# Substitutions in a minibinder against a Rheinheimera KfrA domain protein

The binder covers one face of a long, leucine-rich helix near the C-terminus of the target, together with a patch on the shorter helices beside it. The target is a KfrA N-terminal DNA-binding domain-containing protein from an unclassified Rheinheimera, and the sequence used may be only one domain of it. The binder is a helical miniprotein of 73 residues.

Target sequence: MTALYSLVCQIAATLQQEGKTPSLALVRARAGKGVAAPELFSAYQQWRANPPAALPDAAQPDNNLLQQEALPAAETVDLAVLQQDIRRLEQKLDQALLLLQQLQDKS

Starting binder sequence: SPSLSEEKEELKEELREVIEEIEEDAKEIMARASSNKKRAKKKGRTELAENLEAIYEIAMVILSIAKEVKAMI

Structure prediction before any mutation:
Amino acid sequence: MTALYSLVCQIAATLQQEGKTPSLALVRARAGKGVAAPELFSAYQQWRANPPAALPDAAQPDNNLLQQEALPAAETVDLAVLQQDIRRLEQKLDQALLLLQQLQDKS
Amino acid sequence: SPSLSEEKEELKEELREVIEEIEEDAKEIMARASSNKKRAKKKGRTELAENLEAIYEIAMVILSIAKEVKAMI
Repeated sequence: MTALYSLVCQIAATLQQEGKTPSLALVRARAGKGVAAPELFSAYQQWRANPPAALPDAAQPDNNLLQQEALPAAETVDLAVLQQDIRRLEQKLDQALLLLQQLQDKS
Repeated sequence: SPSLSEEKEELKEELREVIEEIEEDAKEIMARASSNKKRAKKKGRTELAENLEAIYEIAMVILSIAKEVKAMI
């Protein structure tokens, strides 16, 4: 777990230096196919919860999901709904990974 | 009290149900994001379209993870 967390932290820092917001998709693309995707997702969520304090904007996840200019258009409201749906989906995936770990513990 | 084998099968069934729900939800998000992105591009709202593309890509990765987990059951 520590090694994948460190990898995600390095990828996120590099993306932030490039002016990009580290998303699950960007982190997955940078990590490559050699990293098991469920473990990468767990490391990514750990990074979101405990970002290193290297930059003033290390707590970016809520800025990208919630902070927009005023929501004047219907398309901006649709974006907010889809962002919320992604958050709910991530929570379901966390539940699935917990069940997977419980199943593996019983093997 | 259930045996260890029965507990394992109950966990497998619960995990499969959650995973299939994740797959369905991810596909729905991808479809909605794609539709909204096309509309945003037609209206010249490039930043909104880029944000919708990011949502599509995140949902696609989650779908990929769900399929990997399902194969592990």

The nonpolar stripe of the long target helix runs from Leu79 to Leu103, with charged residues such as Glu75, Asp85, Lys92 and Lys106 along its margins. The binder's first helix follows this stripe, while its second helix touches both the stripe and the neighbouring patch around Leu24, Arg28 and Pro38. All structures and effects described here are predictions from models, and none has been measured in an experiment. Each design is built on the running best and compared with it, and substitutions are always in the binder.

Design 1. Leu11→His is classified as affinity-reducing in the prediction. In the first helix, Leu11 lies against target Gln102, Leu103 and Lys106, whereas histidine keeps only Leu103. Binder Leu4 and Val18 also lose contacts, and new ones form farther away at Asn36 and Glu68. A polar, rigid ring probably fits this end of the stripe less well than an aliphatic side chain. Leu11 is retained.

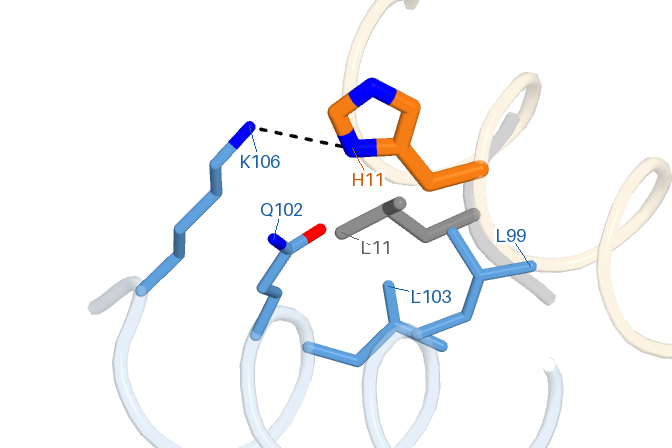
Leu11→His beside target Leu99, Gln102, Leu103 and Lys106, with the old side chain in gray, the new one in orange and target residues in blue. In every panel, a dashed line is a polar contact in that particular model; the description keeps to bonds found in a majority of the models.

Design 2. What Ile62→Phe is predicted to do to binding is weaken it. Ile62, in the second helix, rests on target Leu89. Phenylalanine keeps that contact and extends to Leu24, Phe41, Ile86, Glu90 and Leu93, while binder Val61 loses target Arg28. The wider reach does not itself explain the decline, but the ring may crowd the space where the long helix meets the neighbouring patch. Ile62 stays.

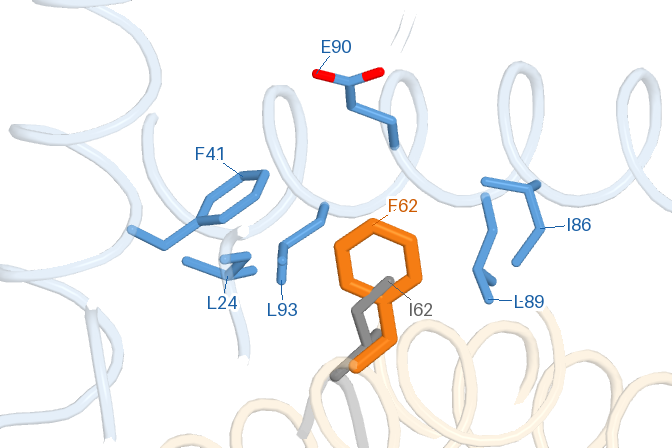
Ile62→Phe among target Leu24, Phe41, Ile86, Leu89, Glu90 and Leu93.

Design 3. Lys12→Tyr + Ala59→Trp gives a large predicted regression from the running best. Beforehand, Lys12 in the first helix touches target Leu103, and Ala59 in the second only grazes Ile86. Afterwards the binder cannot be placed reliably on the target, so there are no new contacts to interpret. Tryptophan may be too large for a site that holds a methyl group, although its effect cannot be separated from that of the tyrosine. Both substitutions are discarded.

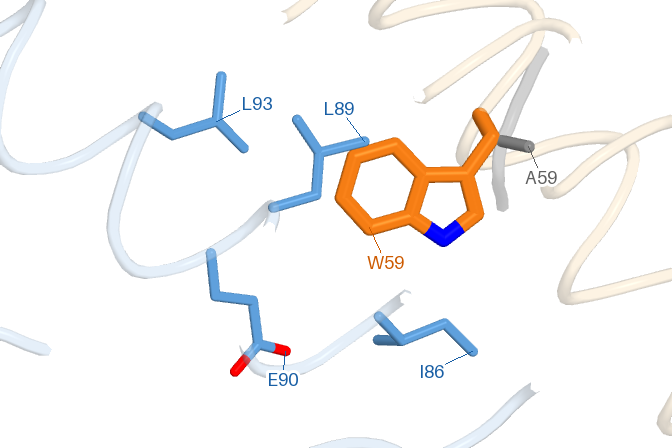
Ala59→Trp near target Ile86, Leu89, Glu90 and Leu93.

Design 4. After Leu52→Tyr + Ile55→Ala, predicted binding improves. Both positions are in the second helix, facing the start of the long target helix. Leu52 touches only target Leu79, but tyrosine lies across Asp78, Leu79 and Leu82 and hydrogen-bonds to the backbone of Glu75 and Leu79. Ile55 contacts Leu79, Leu82, Gln83 and Ile86, whereas alanine just brushes Leu82 and Ile86. Nearby, binder Ile29 gains Leu82 and Ile58 loses Ile86.

The two positions are about one helical turn apart, so the smaller residue may make room for the ring. Neither substitution is tested alone, and the gain belongs to the pair. This design becomes the running best.

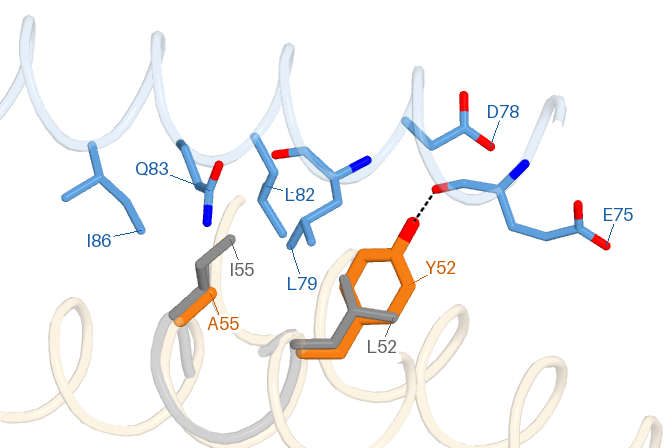
Leu52→Tyr + Ile55→Ala with target Glu75, Asp78, Leu79, Leu82, Gln83 and Ile86.

Design 5. Asp25→Asn + Tyr52→Phe is predicted to be affinity-neutral. In the first helix, position 25 exchanges a salt bridge with target Lys92 for a contact with Leu89. Phenylalanine at 52 lacks the hydroxyl and loses the backbone hydrogen bonds, but its ring still covers Asp78, Leu79 and Leu82 and also touches Glu75. Unless the two changes offset each other, the ring appears to matter more than its hydrogen bonds. The running best keeps Asp25 and Tyr52.

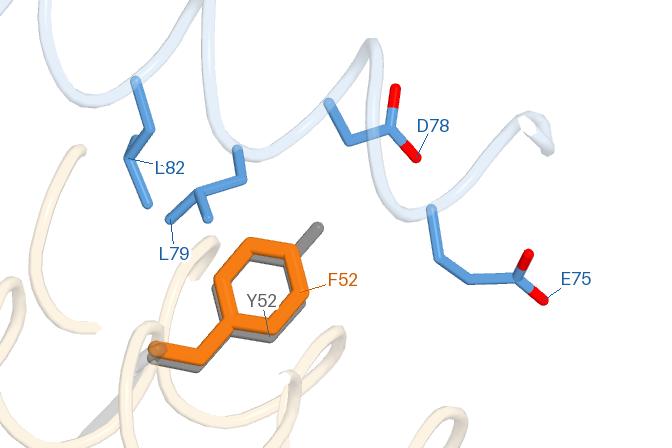
Tyr52→Phe against target Glu75, Asp78, Leu79 and Leu82.

Design 6. Glu14→Gln + Ile19→Ala leaves modelled binding about as it is. Glu14 leans on target Leu99, and glutamine holds that contact only faintly. Ile19 is already marginal against Ala96, and alanine makes no lasting contact. Both first-helix positions seem to lie at the edge of the interface, where a charge or some bulk can be spared. Neither substitution is carried forward.

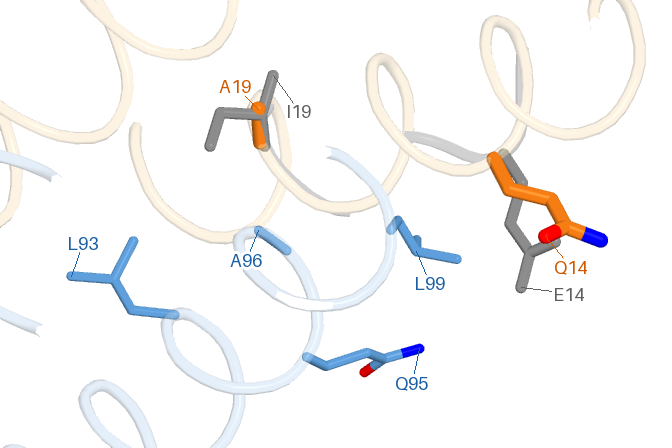
Glu14→Gln + Ile19→Ala near target Leu93, Gln95, Ala96 and Leu99.

Design 7. Ala54→Glu is a predicted improvement on the running best. Ala54, in the second helix, has no persistent partner on the target. Glutamate reaches Lys20, in a target loop, and forms a salt bridge. The surrounding contacts shift too: binder Ile58 moves from target Ser23 to Leu26, Ile62 moves from Leu24 to Ala25, Val61 leaves Leu24, and Asp25 gains Leu89.

The new charge pair plausibly anchors the second helix to the neighbouring patch, although the rearranged packing may also contribute. Glu54 joins Tyr52 and Ala55 in the new running best.

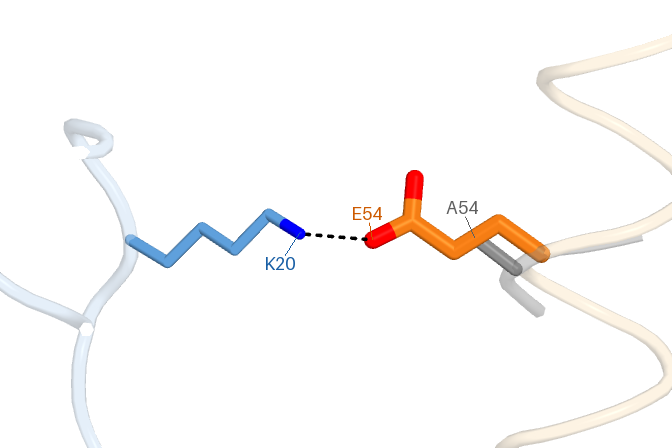
Ala54→Glu with target Lys20.

Design 8. With Glu21→Ala, predicted binding remains comparable. Glu21, midway along the first helix, forms a salt bridge with target Lys92, and alanine makes no regular contact. Binder Ile19 also slips off Ala96. The bridge seems to contribute little, perhaps because water competes well for charges at the margin of an interface. The running best is unchanged.

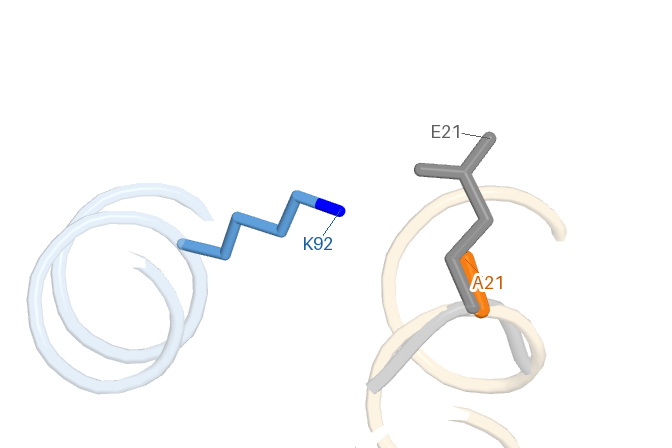
Glu21→Ala with target Lys92.

Design 9. Glu21→Tyr is classified as affinity-neutral in the model. Tyrosine gives up the salt bridge to target Lys92 without finding another partner, and the bridge from binder Asp25 to the same lysine disappears too. Together with designs 5 and 8, this suggests that pairing with Lys92 is dispensable, and that a second acid is not simply covering for the first. Glu21 remains.

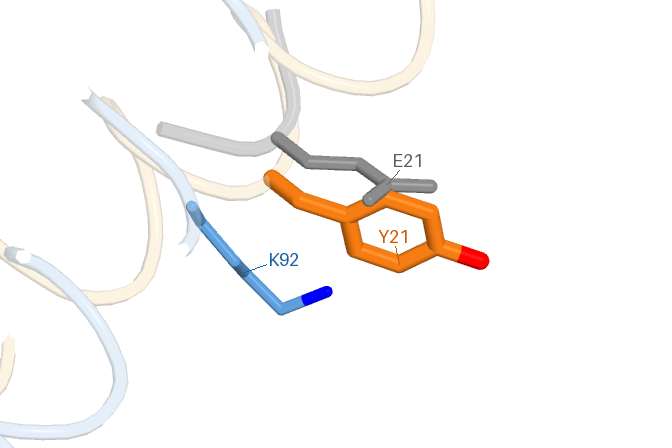
Glu21→Tyr with target Lys92.

Design 10. Leu4→Ile is expected to leave binding essentially as it is. Leu4, at the start of the first helix, touches target Lys106, whereas isoleucine does not stay in contact. This site lies at the tip of the interface, close to the ends of both chains, where loose packing probably contributes little. The substitution is not adopted.

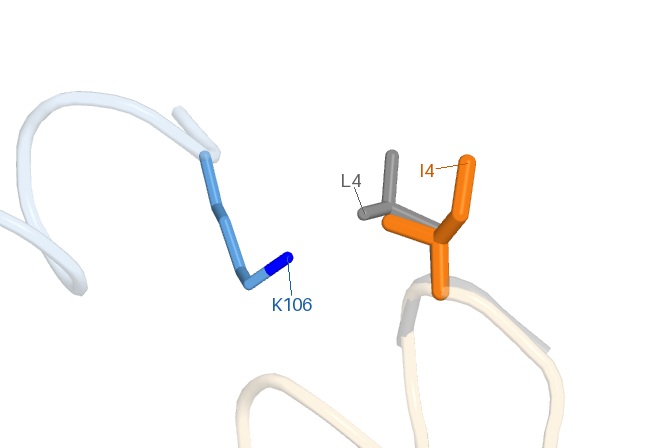
Leu4→Ile with target Lys106.

Design 11. Glu68→Lys produces a large regression from the running best in the prediction. In the running best, Glu68, late in the second helix, forms a salt bridge with target Arg28, rests against Ala37 and hydrogen-bonds to its backbone. Lysine keeps none of these interactions. Its binder neighbours also lose contacts: Ile65 with Arg28, Val69 with Leu97, and Met72 with Pro38.

The charge reversal probably replaces attraction to Arg28 with repulsion, and a lysine side chain cannot accept a hydrogen bond as a carboxylate does. The wider losses suggest that Glu68 helps seat this whole end of the helix. It is retained.

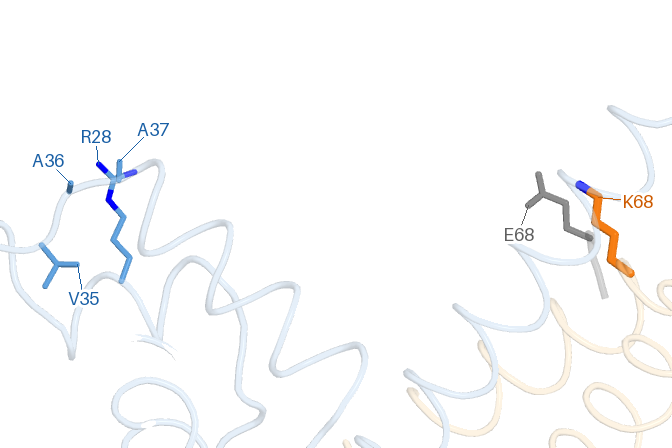
Glu68→Lys near target Arg28, Val35, Ala36 and Ala37.

Design 12. After Leu15→Phe, predicted binding deteriorates. Both side chains contact target Ala96, Leu99 and Leu100 from the first helix. Elsewhere, binder Leu4, Ile19 and Asp25 lose contacts, while Glu21, Glu54 and Ile58 gain some. These changes offer no clear explanation, though the larger ring may nudge the helix out of its preferred position. Leu15 stays.

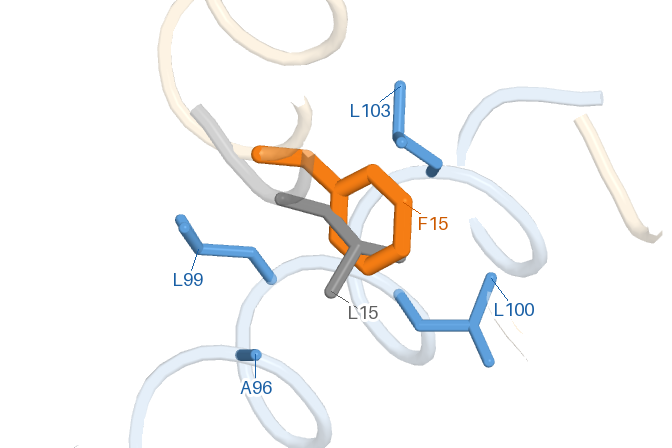
Leu15→Phe against target Ala96, Leu99, Leu100 and Leu103.

Design 13. Asn36→Pro is affinity-neutral by prediction. Asn36, in the later part of the first helix, only skims target Asp78, and proline loses that contact. Proline usually disturbs a helix, so the outcome suggests that the modelled interface depends little on this spot. It does not show that the fold would be equally stable. Asn36 is kept.

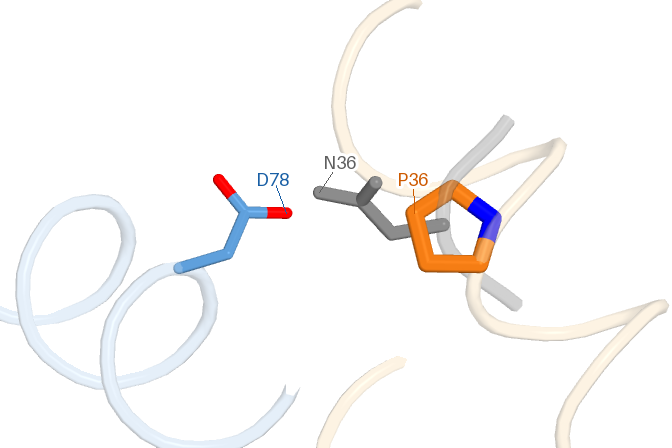
Asn36→Pro with target Asp78.

Design 14. Ile58→Ala is predicted to weaken binding greatly. Ile58, in the second helix, sits against target Leu26, whereas alanine touches Ile86 instead. The salt bridge between binder Glu54 and target Lys20 is lost, as are the contacts of Ile62 with Ala25 and Ile19 with Ala96. Binder Val61 gains Leu24, and Ile65 gains Ala37 and Pro38. Removing the branched side chain appears to let the helix settle in a less favorable position. Ile58 is retained.

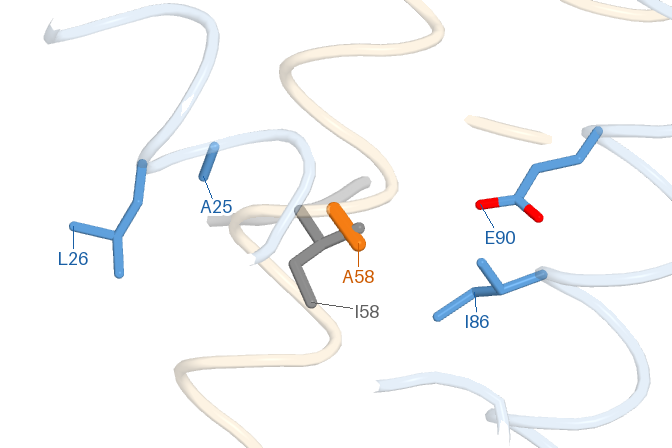
Ile58→Ala among target Ala25, Leu26, Ile86 and Glu90.

Design 15. Arg32→Tyr + Arg39→Tyr brings no appreciable predicted change from the running best. Tyrosine at 32 keeps the arginine's contact with target Leu82 but loses its salt bridge with Asp85. Position 39, also in the first helix, trades a faint contact with Asp78 for one with Glu75, and binder Lys43 loses its bridge to Glu75. These charge pairs may be weak, or the rings may compensate for them. Neither tyrosine is carried forward.

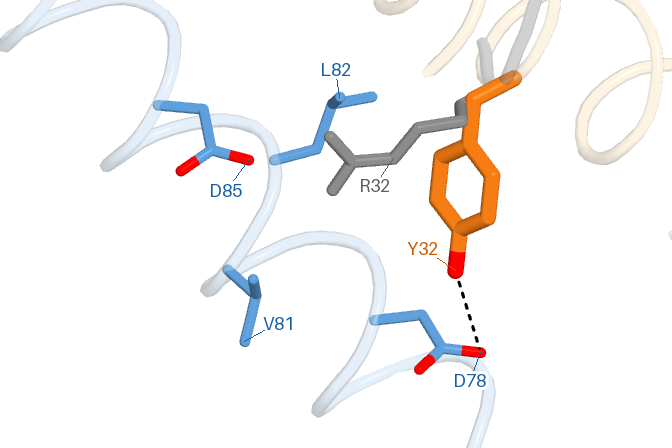
Arg32→Tyr near target Asp78, Val81, Leu82 and Asp85.

Design 16. With Lys12→Leu + Ile58→Met, predicted binding deteriorates sharply. Leucine at 12 preserves the contact with target Leu103. Methionine at 58 leaves Leu26 for Leu24 and Ile86, and the bridge from binder Glu54 to target Lys20 breaks. Binder Asp25 also loses Leu89, and Val61 loses Arg28.

The loss of both Leu26 and Lys20 repeats design 14, suggesting that position 58 needs the shape of isoleucine as well as a nonpolar side chain. A role for position 12 cannot be excluded, since it is never changed alone. Both substitutions are discarded.

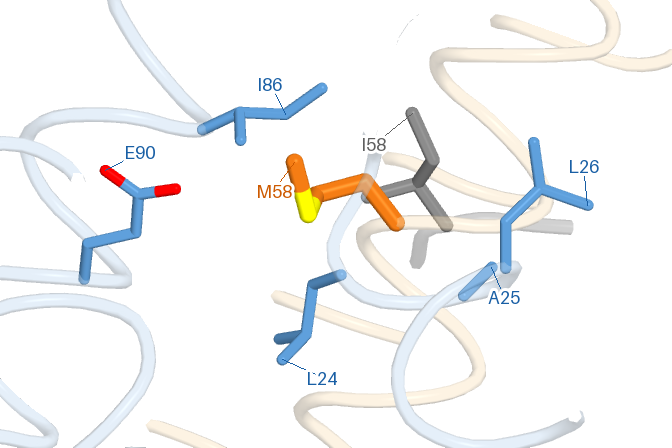
Ile58→Met among target Leu24, Ala25, Leu26, Ile86 and Glu90.

The best design overall is design 7, which carries Leu52→Tyr + Ala54→Glu + Ile55→Ala. It is predicted to bind far better than the starting binder, and its interface is modelled with confidence.

Final binder sequence: SPSLSEEKEELKEELREVIEEIEEDAKEIMARASSNKKRAKKKGRTELAENYEEAYEIAMVILSIAKEVKAMI

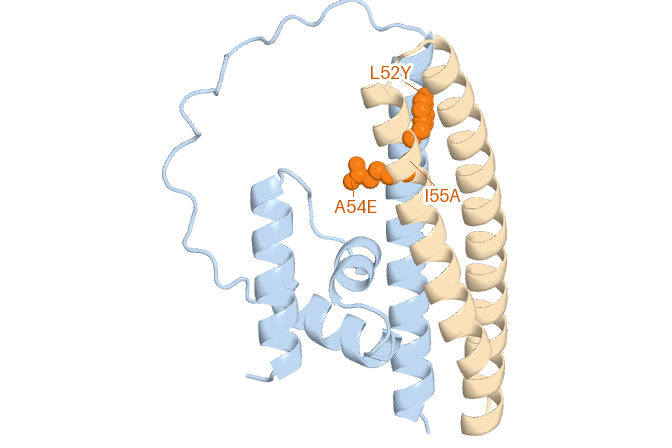
The whole final complex, with the target in pale blue, the binder in pale orange and the side chains that differ from the start as orange spheres.

For this target, the predictions favor aliphatic side chains of closely fitting size along the nonpolar surface: binder Leu11 against target Leu103, Leu15 against Ala96, Leu99 and Leu100, Ile58 against Leu26, and Ile62 against Leu89 and Leu93. Near target Leu79 and Leu82, they favor an aromatic ring at binder position 52 together with alanine at 55. They also favor acids facing the basic residues of the neighbouring patch, with Glu54 opposite target Lys20 and Glu68 opposite Arg28. The salt bridges along the long target helix at Glu75, Asp85 and Lys92 appear more expendable, and binder positions 4, 14, 19, 21 and 36 tolerate the changes tried.

The predictions disfavor histidine at binder position 11, phenylalanine at 15 or 62, and especially alanine at 58 or lysine at 68. Tyr12 with Trp59 and Leu12 with Met58 are also best avoided, although each is tested only as a pair.